The target was the kringle domain of mouse hepatocyte growth factor-like protein.

Target sequence: CYHGSGEQYRGSVSKTRKGVQCQHWSSETPHKPQFTPTSAPQAGLEANFCRNPDGDSHGPWCYTLDPDILFDYCALQRC

Starting antibody Fv: VH: EVQLVESGGGLVQPGRSLRLSCTASGFTLSDYEMDWVRQAPGKGLEWVAEIKSNPPLTHTEYAESVKGRFTISRDDSKSIVYLQMNSLRTEDTALYYCTRHVFGFDDGTFYDYMDVWGKGTTVTVSS VL: DIQMTQSPSSVSASVGDRVTITCRASQSVGLSLNWYQQKPGKAPKLLIYKASTLQSGVPSRFSGSGSGTDFTLTISSLQPEDFASYFCQQGNSYPYTFGGGTKVEME

Here is the predicted structure of the unmutated complex.
């Protein structure tokens, strides 16, 4: 689970709310990320784990491995 | 008070375009996914489009019947959602509702629903 | 696309009756099934989400049950304001789809 908007979430969930696998934050395929470990070094953008680098009110999200879905929110609930 | 007000409907000929607007008040539009749902006269409900936004990121989805012809967009600074409807057909005749979409995930289960609906704006496509 | 089949298409009932409406999905939607009420000339109003959770302000005579493919809306004791159309809707997958509706009308 995550607190608030999940900006401090550092767990290892790597799937979206609809079961799609997350893209690695350092990868440029299938989607070219605007948030990367380089561009947002304090956001904990490791592996393909769900994170909230931009403070989205819906909670942690990821880029997806589905080339038709740029991003989605993750299979996580608020504590 | 949470409110959605649609506008921009009217009578148009087939092949023409209309842009619908949905003005949101009483909540922060950028916090929500937003949808359009339509209802043809005397018929059931048909989902049309959804937009979700995590600025600068945006994702949109469309019903197959409108894909390539309709475009959903949003201007969060003005609290407005748009539906640009091009190449209108007679089967697009309907009352168009703007809806606010809420989702959650608990106990391993995803769910979502449309908790606020506008009153709708009527689009009539006929020659 | 997930087809939602709703039955009956209409029901005639009296105040005080128990009314049961069913909704069947062509494939599993888990618990992502919602119920809406629509009165003539009005927008739909959310009654139940997540199959069985009542929306705030909805009277307790409304209840929902089911999971997967088979779902039920029950009105335990019909009131005059409950004569309306009812729609189920799945939120599991795009495109979101609605059942064909059930009109509950006065006998």
């Amino acid at each position: 689970c995550y607190h608030g908007s999940g900006e401090q979430y550092r767990g290892s969930v790597s799937k979206t709310r609809k079961g799609v696998q997350c893209q690695h934050w350092s990868s440029e395929t299938p989607h070219k990320p605007q948030f990367t470990p380089t561009s947002a070094p304090q956001a904990g953008l490791e592996a393909n784990f769900c994170r909230n680098p931009d403070g989205d009110s819906h909670g942690p999200w990821c880029y997806t491995l589905d080339p038709d879905i740029l991003f989605d929110y993750c299979a996580l609930q608020r504590c | 008070e949470v409110q959605l007000v649609e506008s921009g409907g009217g009578l148009v000929q087939p092949g023409r375009s209309l842009r619908l607007s949905c003005t949101a008040s009483g909540f922060t539009l950028s916090d929500y996914e937003m949808d359009w749902v339509r209802q043809a006269p005397g018929k059931g409900l048909e989902w049309v489009a959804e937009i979700k936004s995590n600025p600068p990121l945006t994702h949109t989805e469309y019903a197959e019947s409108v894909k390539g012809r309709f475009t959903i967009s949003r201007d969060d600074s003005k609290s407005i959602v748009y539906l640009q409807m091009n190449s209108l057909r007679t089967e697009d005749t309907a009352l168009y509702y703007c809806t606010r979409h809420v989702f959650g995930f608990d106990d391993g289960t995803f769910y979502d629903y449309m908790d606020v609906w506008g009153k709708g704006t009527t689009v009539t496509v006929s020659s | 696309d997930i087809q939602m089949t709703q039955s009956p298409s209409s029901v005639s009932a009296s105040v005080g009756d128990r009314v049961t409406i069913t909704c069947r999905a062509s494939q599993s939607v888990g618990l992502s099934l919602n119920w809406y009420q629509q009165k003539p000339g009005k927008a739909p109003k959310l009654l139940i989400y997540k199959a069985s959770t009542l929306q705030s302000g909805v009277p307790s005579r409304f209840s929902g049950s089911g999971s997967g493919t088979d779902f039920t809306l029950t009105i335990s004791s019909l009131q005059p304001e409950d004569f309306a159309s009812y729609f189920c809707q799945q939120g599991n997958s795009y495109p979101y789809t609605f059942g064909g509706g059930t009109k509950v009308e006065m006998e």

None of these antibodies was made or assayed, so every structure and outcome is computed rather than measured.

The first mutant changed H:Asp31 to Asn and H:Leu57 to Ala (H: and L: mark the antibody's heavy and light chains, target residues have no prefix, and each chain is numbered sequentially). H:Asp31 had hydrogen-bonded to Ser57 and His58, while H:Leu57 lay against Trp61, Tyr63, Leu70 and Phe71. Following these mutations, the antibody was predicted to bind far less tightly than the starting design, which was retained. No reliable bound structure emerged. Alanine probably left the hydrophobic patch poorly covered, although the asparagine may have shared the blame.

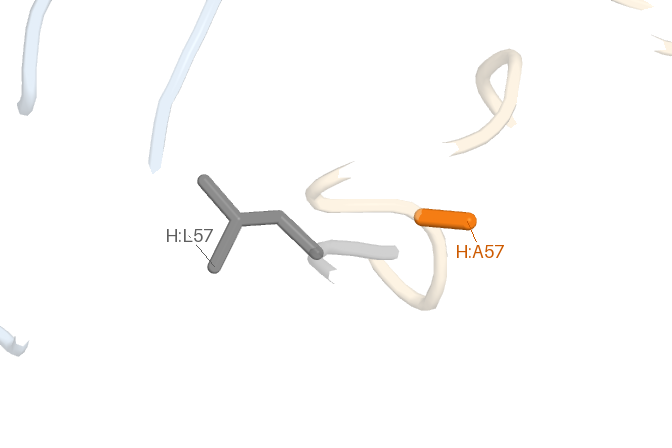
H:Leu57 to Ala, with the old binder laid onto the new pose, the old side chain gray and the new one orange; target residues, blue in close-ups, are too distant to appear. These views use one predicted model apiece and draw its polar contacts as dashes; the description keeps to bonds found in a majority of the models.

Next came H:Lys52 to Met with H:Pro56 to Lys, both in CDR-H2. H:Lys52 had formed a salt bridge with Asp72 close to the like-charged Arg17, and the proline had rested on Gln34 and Phe35. Under these mutations, predicted affinity went down, and the pair was discarded. The complex could not be modelled with confidence, leaving the responsibility of each mutation unclear.

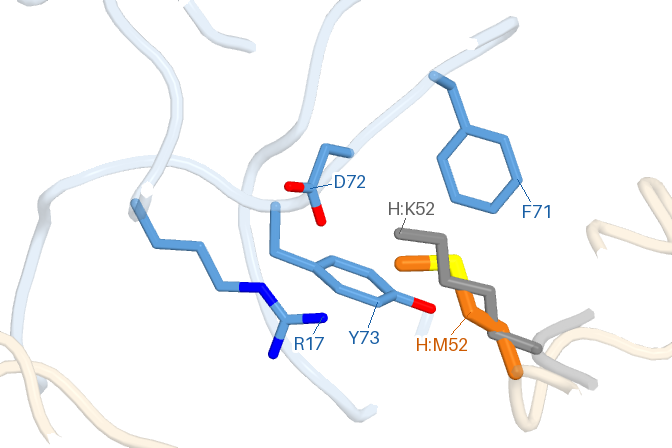
H:Lys52 to Met, with target Arg17, Phe71, Asp72 and Tyr73.

Another mutant changed H:Lys52 to Leu, again removing the charge near Asp72 and Arg17, and H:Thr58 to Val, at a position that only grazed Leu70 and Phe71. Its computed affinity, set against the starting design, came out ahead, making it the best design so far. H:Leu52 packed against Tyr73, while H:Val58 remained peripheral. A nonpolar contact and relief from repulsion by Arg17 plausibly outweighed the lost salt bridge. Methionine had also removed the charge, so either side-chain shape or the accompanying mutations mattered too.

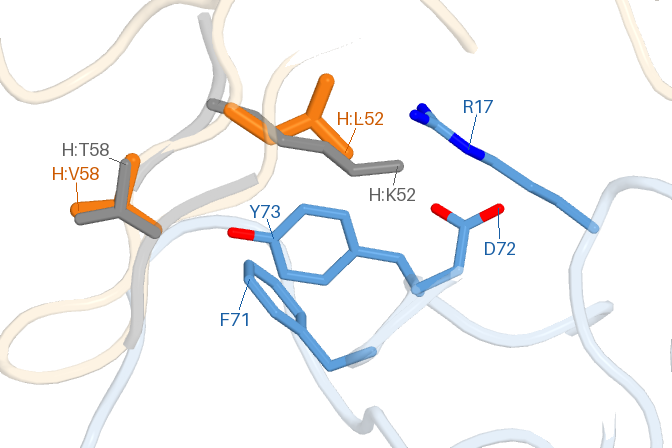
H:Lys52 to Leu and H:Thr58 to Val, with target Arg17, Phe71, Asp72 and Tyr73.

On that background, H:Pro55 to Glu was combined with H:Asp112 to Glu in CDR-H3. The proline had just reached Asp54, and the aspartate had brushed Lys18. The modelled complex was about as tight as that of the best design so far, and the pair was not adopted. H:Glu112 formed a salt bridge with Lys18, while H:Glu55 hardly met Asp54. Other contacts shifted: H:Ser53 gained a backbone hydrogen bond to Tyr73, and L:Tyr96 lost its bond to Lys18. The even result could have reflected two neutral mutations or two opposing ones.

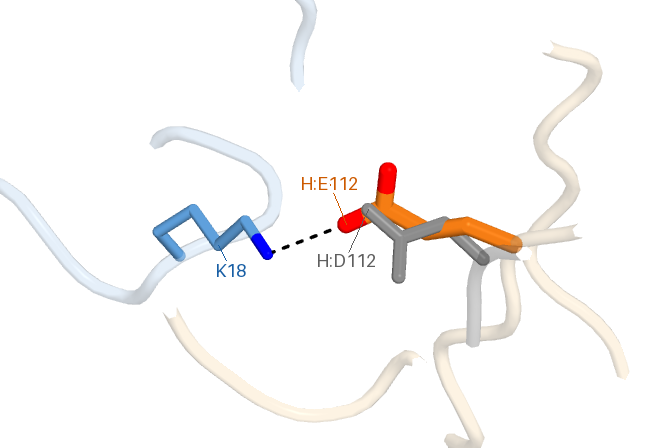
H:Asp112 to Glu, with target Lys18.

H:Pro55 to Glu was then made alone, replacing the ring that skimmed Asp54. The predicted outcome for engagement of the target was a large loss, so proline stayed. No dependable binding geometry was found. A carboxylate near Asp54 and Asp56 may have been repelled, and the loop may have missed proline's rigidity. By inference, H:Glu112 had offset this cost in the preceding mutant.

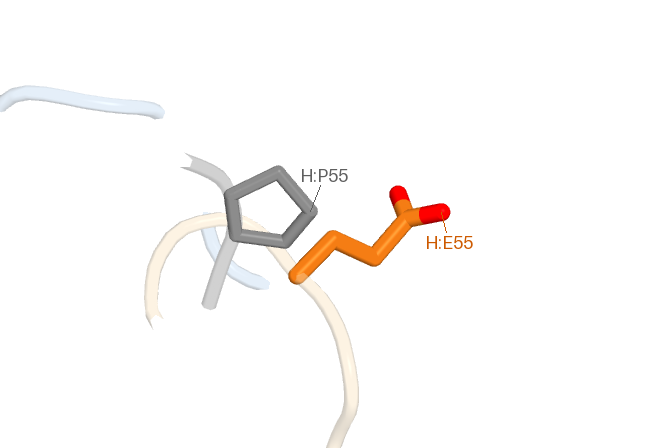
H:Pro55 to Glu, with no target residue near enough to draw.

The neighboring mutation, H:Asn54 to Val, altered a residue lying against Asp56, Trp61 and Phe71. With valine, the computed affinity fell steeply, and asparagine was kept. The antibody could not be placed reliably on the target. A nonpolar side chain branched close to the backbone probably suited neither this partly acidic site nor the shape of the loop.

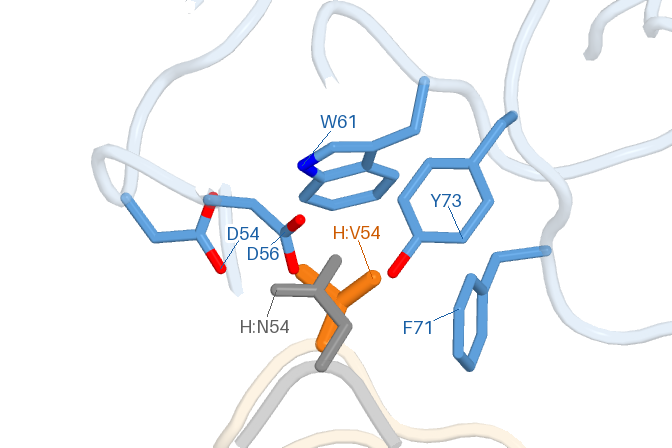
H:Asn54 to Val, with target Asp54, Asp56, Trp61, Phe71 and Tyr73.

H:Pro56 to Ala was paired with H:Phe105 to Tyr. The proline had touched Gln34 and Phe35, and the phenylalanine Ala75 and Leu76. Following these mutations, the antibody was expected to bind less tightly, and neither was retained. H:Ala56 reached only Phe35, whereas H:Tyr105 kept both partners. H:Ser53 and H:Asn54 gained hydrogen bonds, but H:Leu57 lost Leu70. Poorer packing along CDR-H2 was a possible cause, though a cost from the tyrosine hydroxyl could not be excluded.

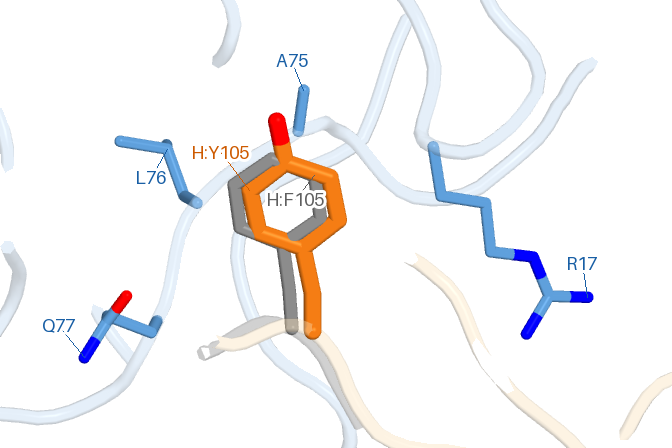
H:Phe105 to Tyr, with target Arg17, Ala75, Leu76 and Gln77.

H:Asp112 to Glu was next made by itself, lengthening the acid that had scarcely reached Lys18. Under this mutation, predicted affinity went up, and the mutant became the best design so far. H:Glu112 held no persistent target contact in this model, so the contacts did not explain the gain. Better reach toward Lys18 was a reasonable guess, given the salt bridge seen in the earlier double mutant.

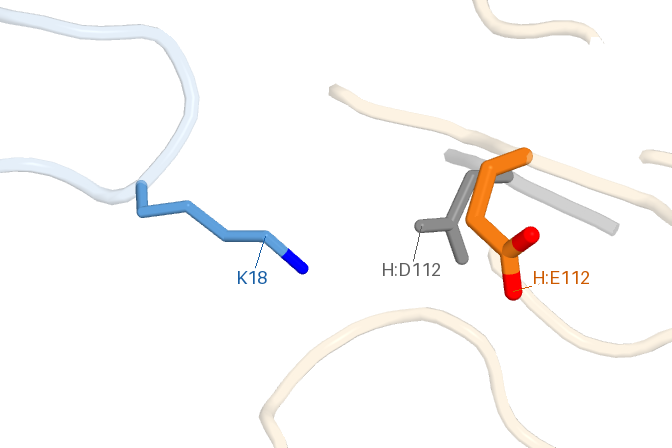
H:Asp112 to Glu, shown with Lys18 of the target.

H:Val58 to Thr restored the original residue at the fringe of Leu70 and Phe71. The modelled affinity of this mutant, set against the best design so far, came out about even, and valine remained. Threonine touched the same residues just as lightly. This indifference suggested that H:Leu52 had supplied the gain when it arrived together with H:Val58.

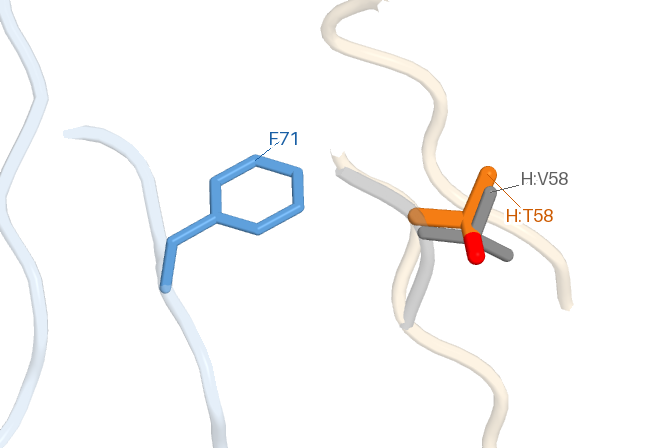
H:Val58 to Thr, with target Phe71.

The next mutant carried H:Asn54 to His and L:Ala51 to Thr. The asparagine had packed against Asp56, Trp61 and Phe71, while the CDR-L2 alanine had no lasting target contact. The complex was predicted to be less tight than that of the best design so far, and both mutations were dropped. H:His54 kept the packing and hydrogen-bonded to Asp54, Asp56 and Trp61, but H:Pro56 lost Gln34 and Phe35. L:Thr51 stayed out of contact. The larger ring may have made its bonds at a neighbor's expense, although its effect was not isolated.

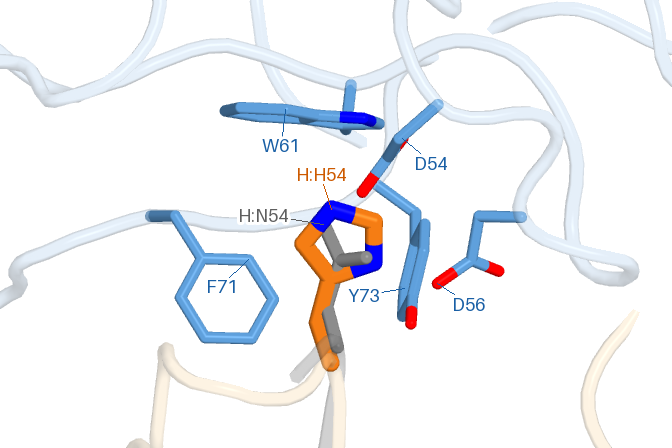
H:Asn54 to His, with target Asp54, Asp56, Trp61, Phe71 and Tyr73.

H:His101 to Ala shortened a CDR-H3 residue that had no regular partner on the target. The computed outcome for engagement of the target was a heavy loss, and histidine was retained. No trustworthy bound arrangement was obtained. Direct contacts offered no explanation, but the histidine might have supported the loop that presented H:Phe103 and H:Phe105.

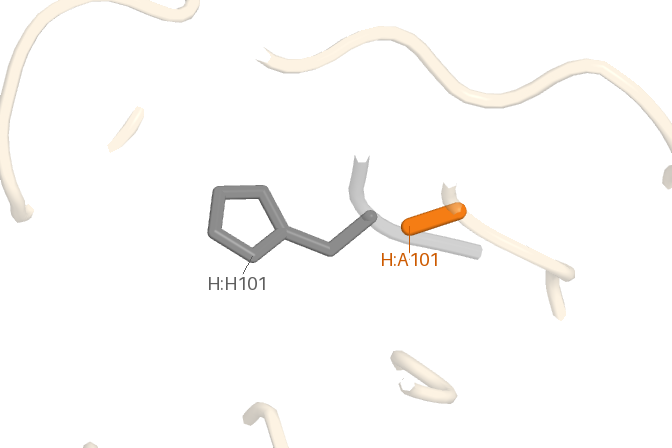
H:His101 to Ala, with no target residue within drawing range.

H:Val58 to Thr returned alongside H:Met114 to Ile. The valine had lightly touched Leu70 and Phe71, and the methionine, in CDR-H3, had made no sustained target contact. With these mutations, predicted affinity stayed roughly where it was, and neither was carried forward. Both new residues remained marginal, while H:Phe105 exchanged Leu76 for Gln77. The loop apparently accommodated one hydrophobic residue in place of another.

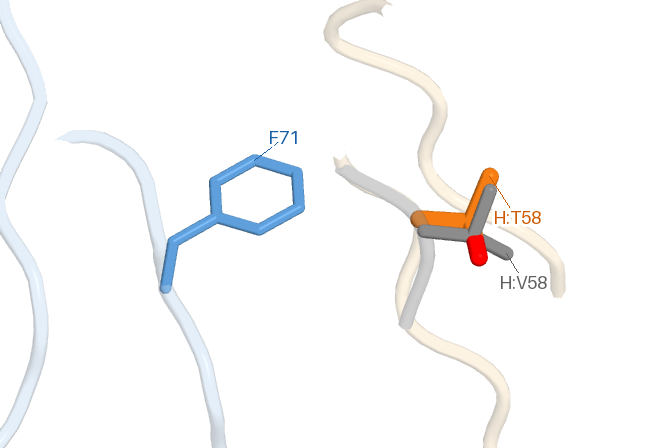
H:Val58 to Thr, shown with Phe71 of the target.

H:Asp107 to Gln changed a residue joined to Gln77 by a backbone hydrogen bond. Following this mutation, the antibody was expected to bind about as tightly as the best design so far, which was left unchanged. H:Gln107 made only glancing contact with Gln77, suggesting that neither the bond nor the charge contributed much.

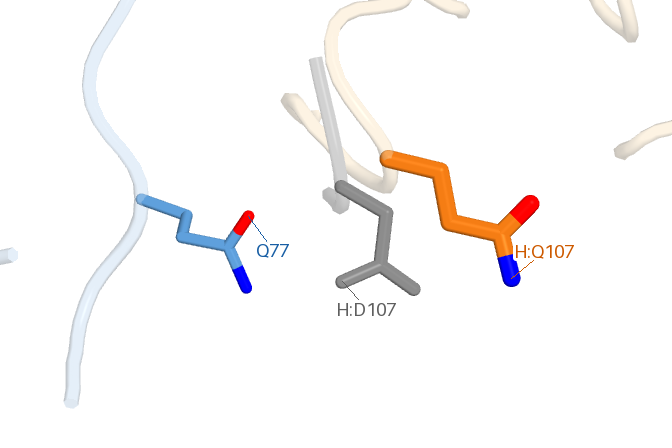
H:Asp107 to Gln, with target Gln77.

H:Pro56 to Asn was combined with H:Phe110 to Gln. The proline had lain on Gln34 and Phe35, and the phenyl ring on Arg17 and Lys18. Under these mutations, computed affinity went up slightly, and both entered the best design so far. H:Asn56 kept Phe35 and hydrogen-bonded to Asp54, while H:Gln110 barely met the basic pair. H:Ser53 gained a hydrogen bond to His58 and H:Asn54 one to Asp54, though H:Glu33 came near the like-charged Asp72. The richer polar network may have narrowly outweighed the lost packing, but neither mutation could be credited alone.

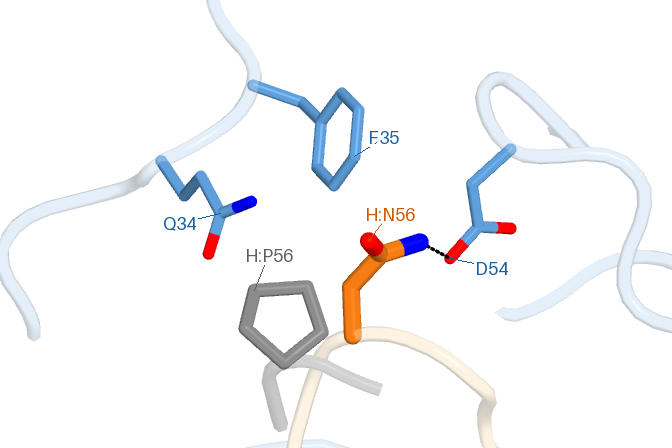
H:Pro56 to Asn, with target Gln34, Phe35 and Asp54.

H:Asn54 to Lys and H:Gln110 to Glu followed. The asparagine had by now been bonded to Asp54, Asp56 and Tyr73 and resting on Phe71, while the glutamine skirted Arg17 and Lys18. The predicted affinity of this mutant, set against the best design so far, came out behind, and it was set aside. H:Lys54 formed salt bridges with Asp54 and Asp56, and H:Glu110 one with Lys18, yet H:Asn56 lost both Phe35 and its bond to Asp54. As with histidine, a larger residue at H:54 seemed to disturb H:56. The new charges may also have cost more to desolvate than their pairing repaid.

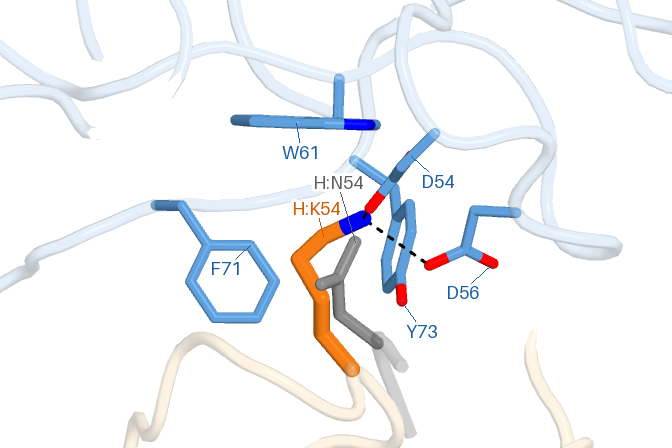
H:Asn54 to Lys, with target Asp54, Asp56, Trp61, Phe71 and Tyr73.

Another mutant changed H:Pro55 to Glu and H:Asn56 to Pro. H:Pro55 had been lying against Asp56, and H:Asn56 had engaged Phe35 and Asp54. The complex was computed to be much less tight than that of the best design so far, and the pair was rejected. Its geometry was too uncertain to interpret. Since proline had served at H:56 before and H:Glu55 had been damaging alone, the glutamate was the likelier cause.

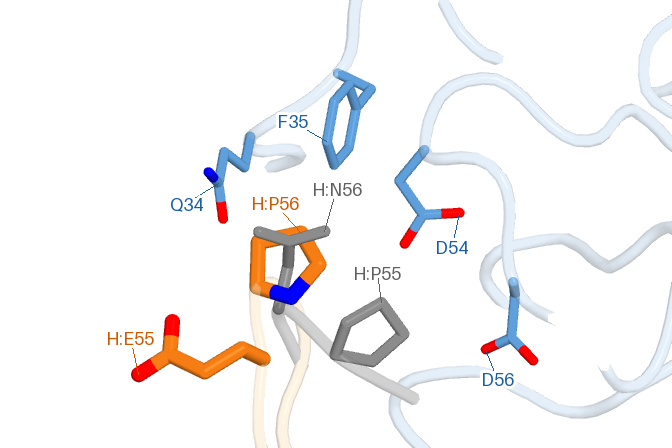
H:Asn56 to Pro and H:Pro55 to Glu, with target Gln34, Phe35, Asp54 and Asp56.

H:Asn56 to Glu was joined by H:Asp107 to Tyr. The asparagine had touched Phe35 and bonded to Asp54, and the aspartate had made its backbone bond to Gln77. The predicted outcome for engagement of the target was a large loss, and neither mutation was kept. No convincing complex resulted. Repulsion between H:Glu56 and Asp54 was a plausible reason, although the bulky tyrosine could also have disturbed CDR-H3.

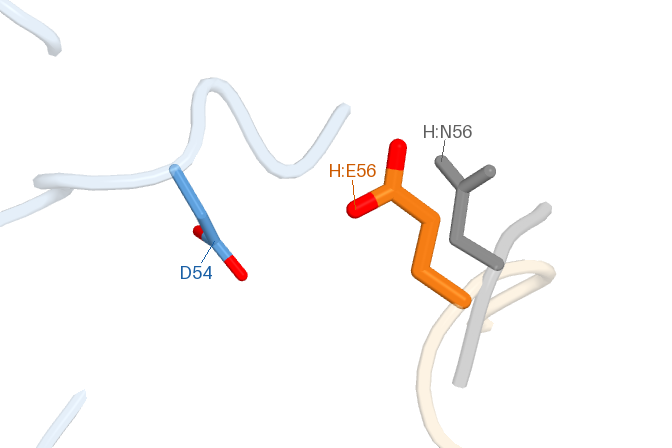
H:Asn56 to Glu, with target Asp54 and the old binder laid onto the new pose.

The best design overall carried H:Lys52 to Leu, H:Pro56 to Asn, H:Thr58 to Val, H:Phe110 to Gln and H:Asp112 to Glu. It was predicted to bind far better than the starting design, and its interface was modelled with moderate confidence.

Final antibody Fv: VH: EVQLVESGGGLVQPGRSLRLSCTASGFTLSDYEMDWVRQAPGKGLEWVAEILSNPNLVHTEYAESVKGRFTISRDDSKSIVYLQMNSLRTEDTALYYCTRHVFGFDDGTQYEYMDVWGKGTTVTVSS VL: DIQMTQSPSSVSASVGDRVTITCRASQSVGLSLNWYQQKPGKAPKLLIYKASTLQSGVPSRFSGSGSGTDFTLTISSLQPEDFASYFCQQGNSYPYTFGGGTKVEME

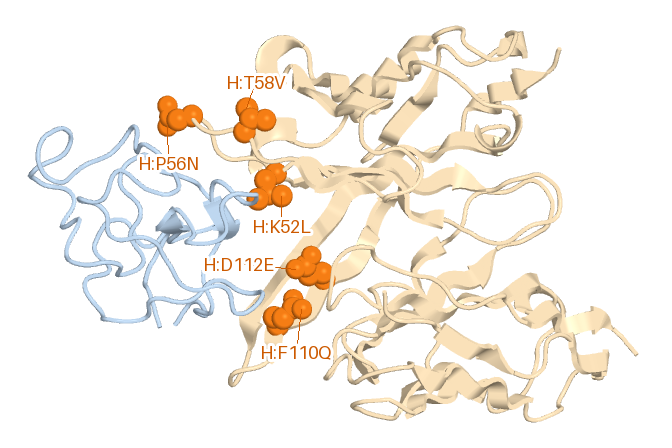
The whole final complex, with the target pale blue, the binder pale orange and the side chains that differ from the start as orange spheres.

Taken together, the predictions favored a CDR-H2 that matched both the aromatic and the acidic parts of the target. The aromatic surface was met by H:Leu52, preferred to lysine, on Phe71 and Tyr73, and by H:Leu57 on Trp61, Tyr63, Leu70 and Phe71. Beside Asp54 and Asp56, compact neutral hydrogen-bonding residues fared best, with H:Asn54 and, less decisively, H:Asn56 flanking H:Pro55. The basic pair was met by acids: in the final model H:Glu33 paired with Arg17, and H:Glu112, preferred to the shorter aspartate, reached both Arg17 and Lys18. L:Gly91, L:Asn92 and L:Tyr96 also hydrogen-bonded to Lys18. H:Asp31 bonded to Ser57 and His58, and H:Phe103 and H:Phe105 added aromatic packing, though none of these supporting residues was varied alone.

The predictions were largely indifferent to the threonine at H:58, the glutamine at H:107 and the isoleucine at H:114. They weighed strongly against valine at H:54, glutamate at H:55 and the truncation of H:His101, despite its lack of a steady target contact. On the weaker evidence of paired mutations, they also disfavored shortening H:Leu57, placing a charge at H:56, and enlarging H:54, even when the larger side chain formed new hydrogen bonds or salt bridges.